Designing a minibinder for the toxin RelE

The site considered here on RelE, the toxin of a bacterial addiction module, poses a mixed chemical problem. Positively charged lysines and arginines, which are at home in water, share the surface with leucines, valines and phenylalanines, which favor burial. A binder has to accommodate both kinds with one small fold.

Target sequence: MQYDIVKTKRFKTAYKKVSQLKGFKEDIFVQVVTELAEGNALDATYRDHALMGNLRTFRECHLAPDILLLYQIDKNVLTLALVNIGSHASLFR

Starting minibinder, 64 residues: MREFTDDELERVIREILAENSDISVEELVRAVLQYFRDNGISPDKSKEDRADIYFLAGYLYSEQ

A model of the two together, with the target as the first chain:
Amino acid sequence: MQYDIVKTKRFKTAYKKVSQLKGFKEDIFVQVVTELAEGNALDATYRDHALMGNLRTFRECHLAPDILLLYQIDKNVLTLALVNIGSHASLFR
Amino acid sequence: MREFTDDELERVIREILAENSDISVEELVRAVLQYFRDNGISPDKSKEDRADIYFLAGYLYSEQ
Repeated sequence: MQYDIVKTKRFKTAYKKVSQLKGFKEDIFVQVVTELAEGNALDATYRDHALMGNLRTFRECHLAPDILLLYQIDKNVLTLALVNIGSHASLFR
Repeated sequence: MREFTDDELERVIREILAENSDISVEELVRAVLQYFRDNGISPDKSKEDRADIYFLAGYLYSEQ
């Protein structure tokens, strides 16, 4: 893989809750993270995009309508950081 | 060494912002990391801590 995957404490806590949701599909999550870690572009259906303003180094994509993955790629240290996961409201609490 | 809590991270960010009116987001992140280092709150997981710190710093920076 091109990027080493790291997970924040915030992500780990949120993942436990999200993994219990009816709309969550682990195989989709694994597929998306694998593509990101390989440096590949995501399919357009995931609506992957950068955040705005001071958070512009972060990106989000849609694993499901109400399940977003917040992540950051740091090319200088070859790291994919999984920062948070959940609804829009929960990502910014 | 001990780890920082979310409340402690937020408090430190807000204090630095209050004391430094023209600081950049990047300088804010460096100041937070230095504060923790100086106070013995220096976990070895700097990559994930750095991403988490940057996100909360950017979020709180944008609130003001």

All structures and outcomes are computed, not measured, with each effect judged by comparing predicted interfaces. Every round makes substitutions in the best design so far, called the reference, and only an improvement replaces it. Target residues are identified as such, and all others belong to the binder.

Round 1. What happens on changing Glu63 to Gln in helix 3? The starting design has no reliable placement on the target, so the glutamate's contacts are unknown.

Result: The substitution is predicted to be neutral and is not kept. Removing this charge leaves the placement unresolved.

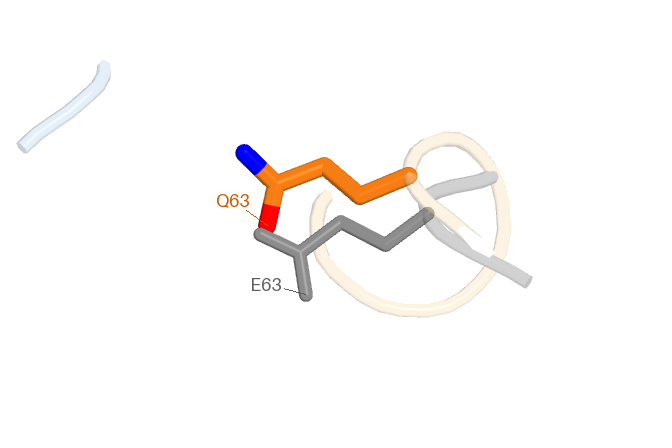
Glu63 to Gln is shown with the old side chain gray and the new one orange; target residues, blue in the close-ups, are too distant to appear here. Dashes in these pictures mark polar contacts in a single prediction; only those that persist from model to model count as bonds in the text.

Round 2. How does the design respond to Phe55 to Ile together with Gly58 to Ala? Both lie in helix 3, with no contacts that can be assigned.

Result: Computed binding goes down, and the reference stands. The variant also lacks a dependable pose, so contacts cannot explain the decline or divide the blame.

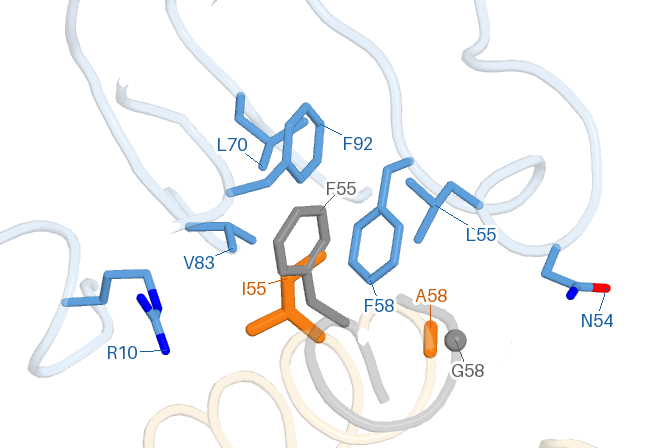
Phe55 to Ile and Gly58 to Ala, with target residues including Asn54, Leu55, Phe58 and Phe92.

Round 3. Does it matter if a branch point moves, as in Leu56 to Ile? This helix 3 leucine has no established partner.

Result: The predicted effect is positive, and Ile56 enters the reference. A credible pose emerges, with Ile56 against target Arg10. Branching nearer the backbone may fit the arginine's hydrocarbon stem better.

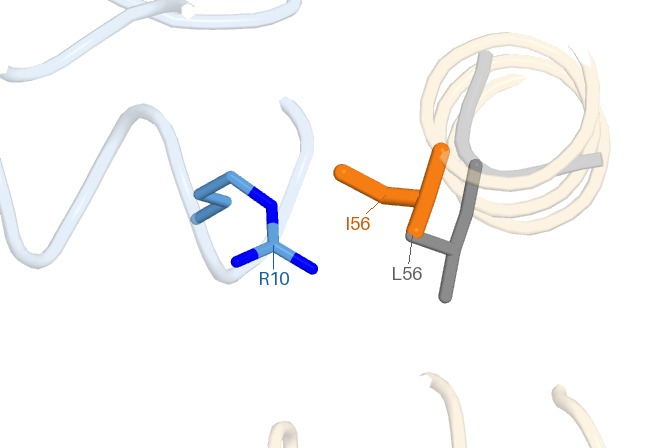
Leu56 to Ile beside target Arg10.

Round 4. What follows from lengthening Asp6 to Glu? The aspartate, in helix 1, forms a salt bridge with target Arg10.

Result: Predicted binding is weaker, so Asp6 stays. The pose becomes uncertain although the charge is conserved, suggesting that the acid's exact reach matters.

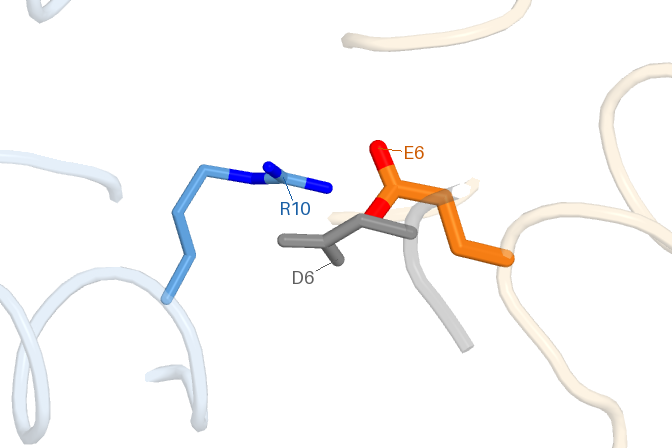
Asp6 to Glu beside target Arg10.

Round 5. What is the effect of Glu48 to Tyr? This helix 3 glutamate lies along target Val6, Lys7 and Thr8.

Result: The substitution is predicted to be strongly deleterious and is discarded. No trustworthy pose remains. The ring may be too bulky here, or the negative charge may be needed near this basic stretch of the target.

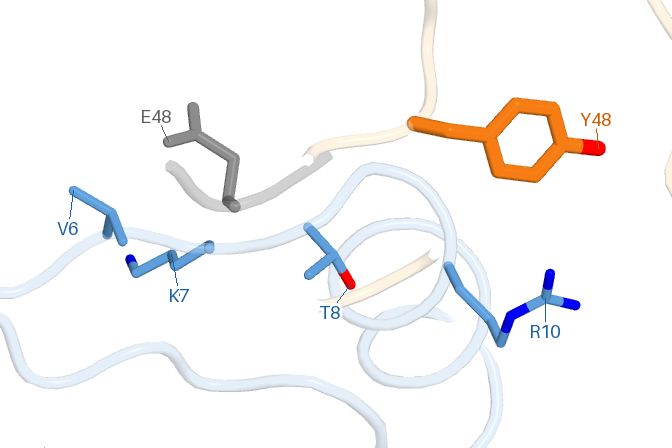
Glu48 to Tyr, laid onto the earlier design's pose, with target Val6, Lys7, Thr8 and Arg10.

Round 6. How do Gly58 to Asn and Tyr61 to Thr fare together in helix 3? Gly58 only grazes target Asn54 and Leu55, while Tyr61 rests on target Asn54.

Result: The pair is predicted to impair binding and is dropped. The placement turns unreliable. Asparagine could crowd the target loop, or threonine could weaken the helix, but neither change is tested alone.

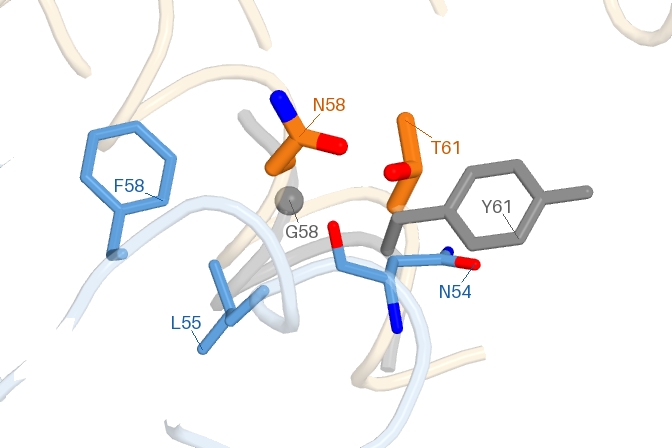
Gly58 to Asn and Tyr61 to Thr near target Asn54, Leu55 and Phe58.

Round 7. What does enlarging Ala51 to Val do? From helix 3, the alanine only just reaches target Phe58, Gln72, Ala81 and Val83, all in strands.

Result: Computed binding goes up, and Val51 is carried forward. It sits against target Phe58 and Ala81, although Lys47 loses a hydrogen bond to target Thr79. The two added methyl groups probably fill nonpolar space that alanine leaves open.

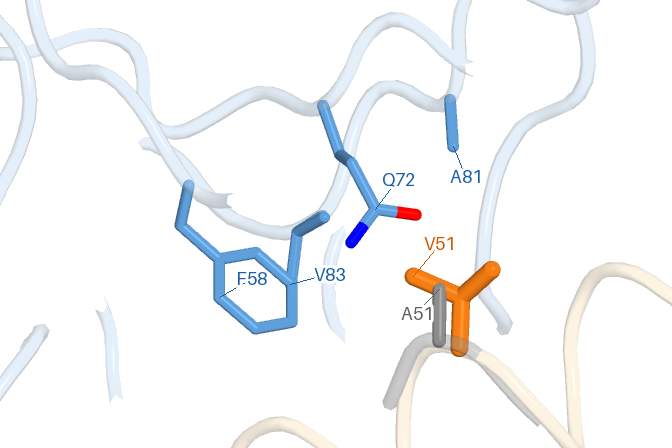
Ala51 to Val among target Phe58, Gln72, Ala81 and Val83.

Round 8. What comes of Tyr61 to Ser, which removes the helix 3 ring resting on target Asn54?

Result: Predicted binding is about the same, and the reference keeps Tyr61. Serine hardly reaches target Asn54, so the ring's contact seems to contribute little.

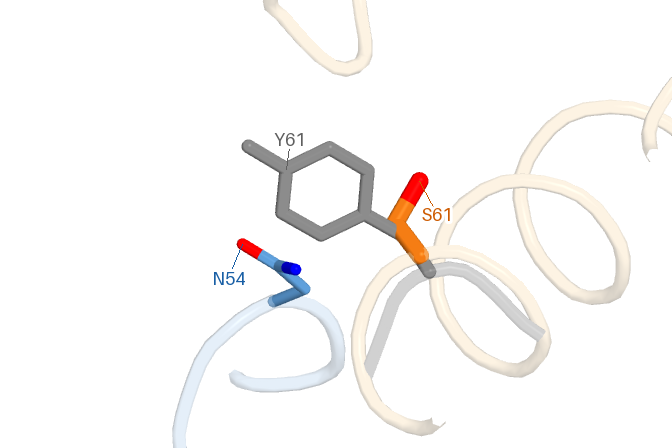
Tyr61 to Ser beside target Asn54.

Round 9. How does Tyr59 to Gln affect the interface? This helix 3 tyrosine lies against target Leu55, Phe92 and Arg93, and hydrogen bonds to the backbone of target Phe92.

Result: The substitution is predicted to be beneficial and joins the reference. Gln59 gives up that packing and hydrogen bonds to the backbone of target Leu91 instead. The contacts alone do not explain the gain, though a smaller side chain may sit more easily against the end of the target chain.

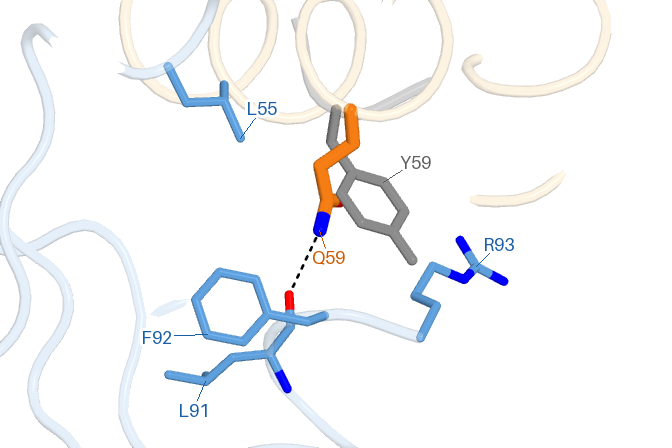
Tyr59 to Gln with target Leu55, Leu91, Phe92 and Arg93.

Round 10. What if an acid becomes a hydrocarbon, as in Asp6 to Leu? The helix 1 aspartate is paired with target Arg10.

Result: The predicted effect is negative, and Asp6 is retained. Leucine contacts target Lys9 and Arg10. Elsewhere, Phe4 gains packing and Asp49 a salt bridge with target Lys9, and Val51 reaches target Thr8. However, target Arg10 loses its salt bridges to both Asp6 and Asp52, which probably outweighs these additions.

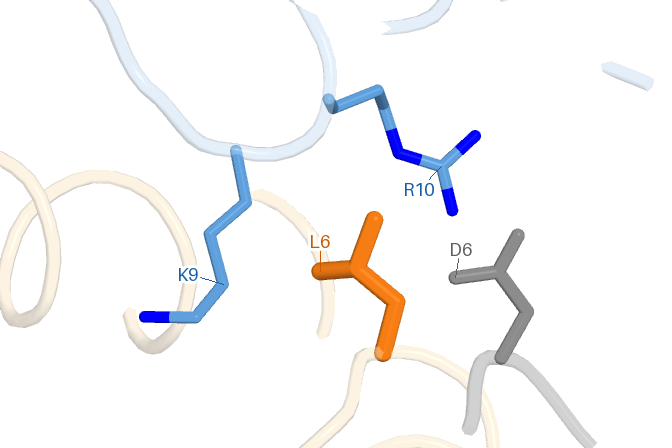
Asp6 to Leu near target Lys9 and Arg10.

Round 11. What happens when Gly58 to Ala is combined with Glu63 to Gln in helix 3? The glycine brushes target Asn54 and Leu55, and the glutamate has no consistent partner.

Result: Predicted binding is stronger, and both substitutions are kept. Ala58 meets target Asn54, and Gln63 hydrogen bonds to the backbone of target Arg93. Gln59 now bonds to that backbone too and touches target Leu55, while Asp49 bonds to the backbone of target Lys9. Lys47, Glu48 and Val51 each lose a packing contact.

Alanine may steady the helix, and glutamine can donate a hydrogen bond where glutamate cannot, but credit cannot be apportioned. Both appeared without benefit in the first two rounds, so their value may depend on the surrounding sequence.

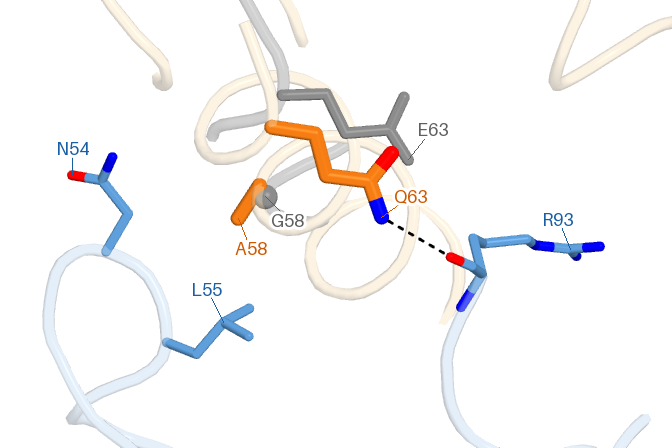
Gly58 to Ala and Glu63 to Gln with target Asn54, Leu55 and Arg93.

Round 12. Where do Leu60 to Glu and Gln63 to Tyr lead? Near the end of helix 3, Leu60 leans on target Arg93, whose backbone hydrogen bonds with Gln63.

Result: Computed binding goes down sharply, leaving the reference unchanged. Tyr63 lies against target Arg93 without the hydrogen bond, and Glu60 finds no lasting contact despite its complementary charge. Other contacts shift, with Phe55 leaving target Leu51. The lost interactions with the arginine may be responsible, but either substitution could dominate.

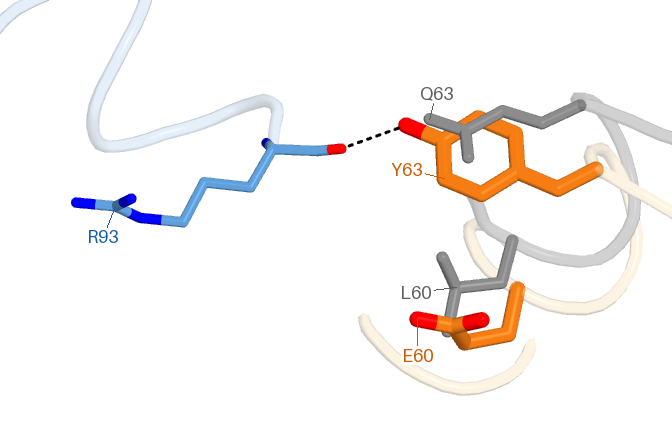
Leu60 to Glu and Gln63 to Tyr around target Arg93.

Round 13. How does helix 3 take two acids, Phe55 to Glu and Ile56 to Asp? Phe55 nestles among target Leu51, Leu55, Phe58, Leu70 and Phe92, while Ile56 now lightly touches target Arg10 and Arg93.

Result: The pair is predicted to impair binding severely and is rejected. The binder can no longer be placed with confidence. Forcing a charge into the nonpolar patch is a likely cause, although aspartate may also destabilize the helix.

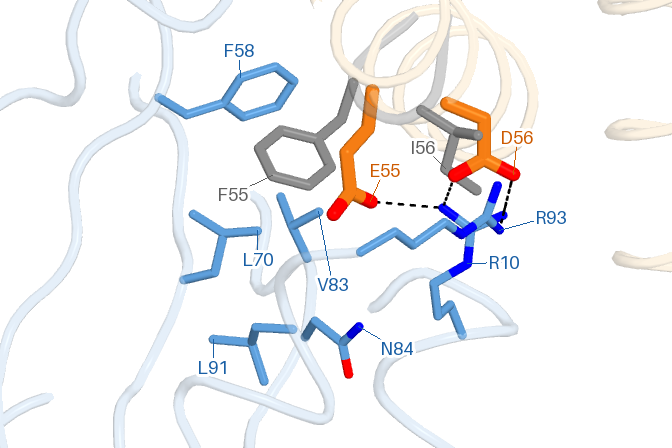
Phe55 to Glu and Ile56 to Asp, with target residues including Arg10, Phe58, Leu70 and Arg93.

Round 14. What does Asp6 to Leu do in the present reference? The aspartate still forms its salt bridge with target Arg10.

Result: The predicted effect is strongly negative, and Asp6 stays. Leucine again contacts target Lys9 and Arg10, and among other shifts, both Asp6 and Asp52 salt bridges are again lost. The repetition suggests that packing cannot replace charge pairing here.

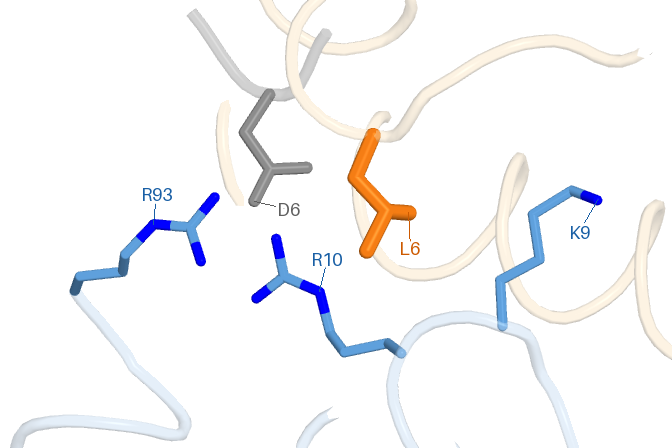
Asp6 to Leu with target Lys9, Arg10 and Arg93.

Round 15. What is the joint effect of Asp52 to Glu and Gln59 to Leu in helix 3? Asp52 contacts target Thr8 and forms a salt bridge with target Arg10. Gln59 touches target Leu55, Phe92 and Arg93, bonding to the arginine's backbone.

Result: Together they are predicted to improve binding, and both enter the reference. Glu52 keeps the aspartate's contacts and takes over from Asp49 the hydrogen bond to the backbone of target Lys9. Leu59 rests on target Phe92, and Glu10 adds a salt bridge to target Arg10, while Phe55 loses touch with target Leu51. The acid's longer reach and leucine's nonpolar surface may both help, but neither is isolated.

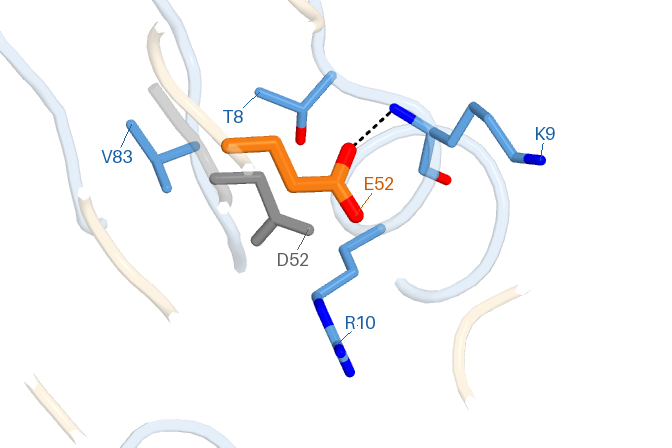
Asp52 to Glu with target Thr8, Lys9, Arg10 and Val83.

Round 16. How do Asp49 to Thr and Leu59 to Pro play out in helix 3? Asp49 skims target Lys9, and Leu59 contacts target Phe92.

Result: Predicted binding is far weaker, and neither is kept. The pose is no longer dependable. Proline is the likelier culprit because it interrupts a helix's backbone hydrogen bonds, though threonine may contribute.

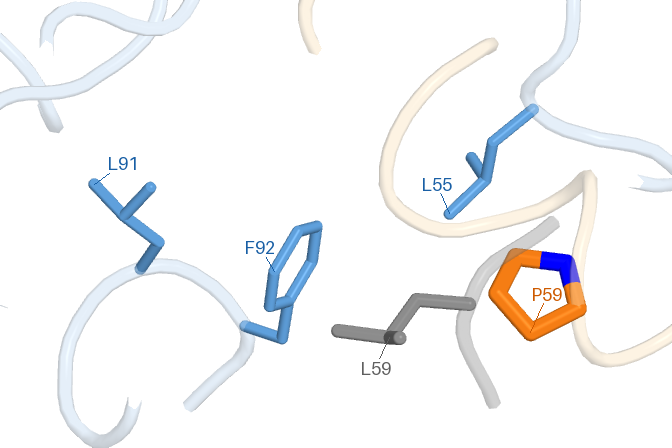
Leu59 to Pro near target Leu55, Leu91 and Phe92.

Round 17. What follows from Glu3 to Asp with Asp49 to Asn? Glu3, in the opening loop, forms a salt bridge with target Lys9, which Asp49 in helix 3 scarcely touches.

Result: The combination is predicted to be deleterious, so the reference holds. Asp3 keeps the salt bridge and packs against target Lys9, which also gains a hydrogen bond from Asn49 and a salt bridge from Glu52. These added contacts do not explain the decline.

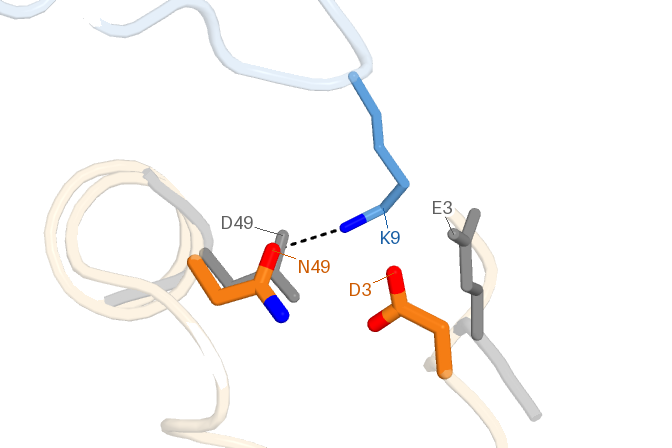
Glu3 to Asp and Asp49 to Asn around target Lys9.

The best design overall comes from round 15. It carries Ala51 to Val, Asp52 to Glu, Leu56 to Ile, Gly58 to Ala, Tyr59 to Leu and Glu63 to Gln. Its interface is modelled with confidence, and its predicted binding is far stronger than that of the starting design.

Final sequence: MREFTDDELERVIREILAENSDISVEELVRAVLQYFRDNGISPDKSKEDRVEIYFIAALLYSQQ

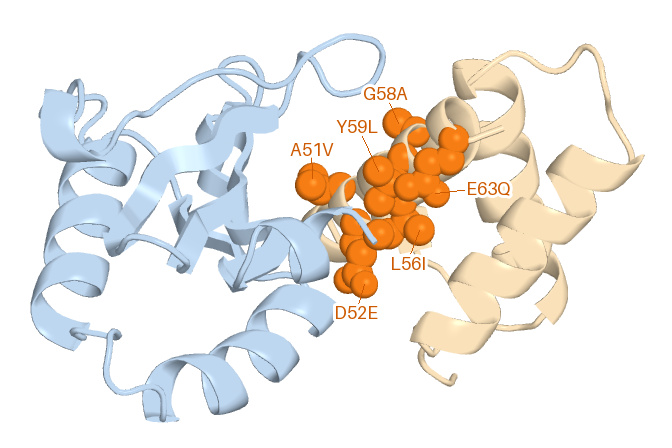
The whole final complex, with the target pale blue, the binder pale orange and side chains that differ from the start as orange spheres.

The predictions favor a binder that meets each part of this site with matching chemistry. Acids serve the basic part: Asp6, Glu10 and Glu52 surround target Arg10, Glu3 pairs with target Lys9, and Glu48 lies along target Val6 through Thr8. Nonpolar side chains on helix 3 cover the oily part, with Phe55 against target Leu55, Phe58, Leu70, Val83 and Phe92, flanked by Val51, Tyr54 and Leu59. Isoleucine is preferred to leucine at position 56, beside target Arg10.

Toward the helix end, the favored design has a small alanine at 58, something smaller than tyrosine at 59, and hydrogen bonds from Ser62 to target Asn54 and from Gln63 to the backbone of target Phe92. Position 61 tolerates serine. The predictions argue against lengthening or removing the acid at 6 and against tyrosine at 48. Less directly, since the evidence comes from paired substitutions, they discourage acids at 55, 56 and 60, tyrosine at 63, and proline within helix 3.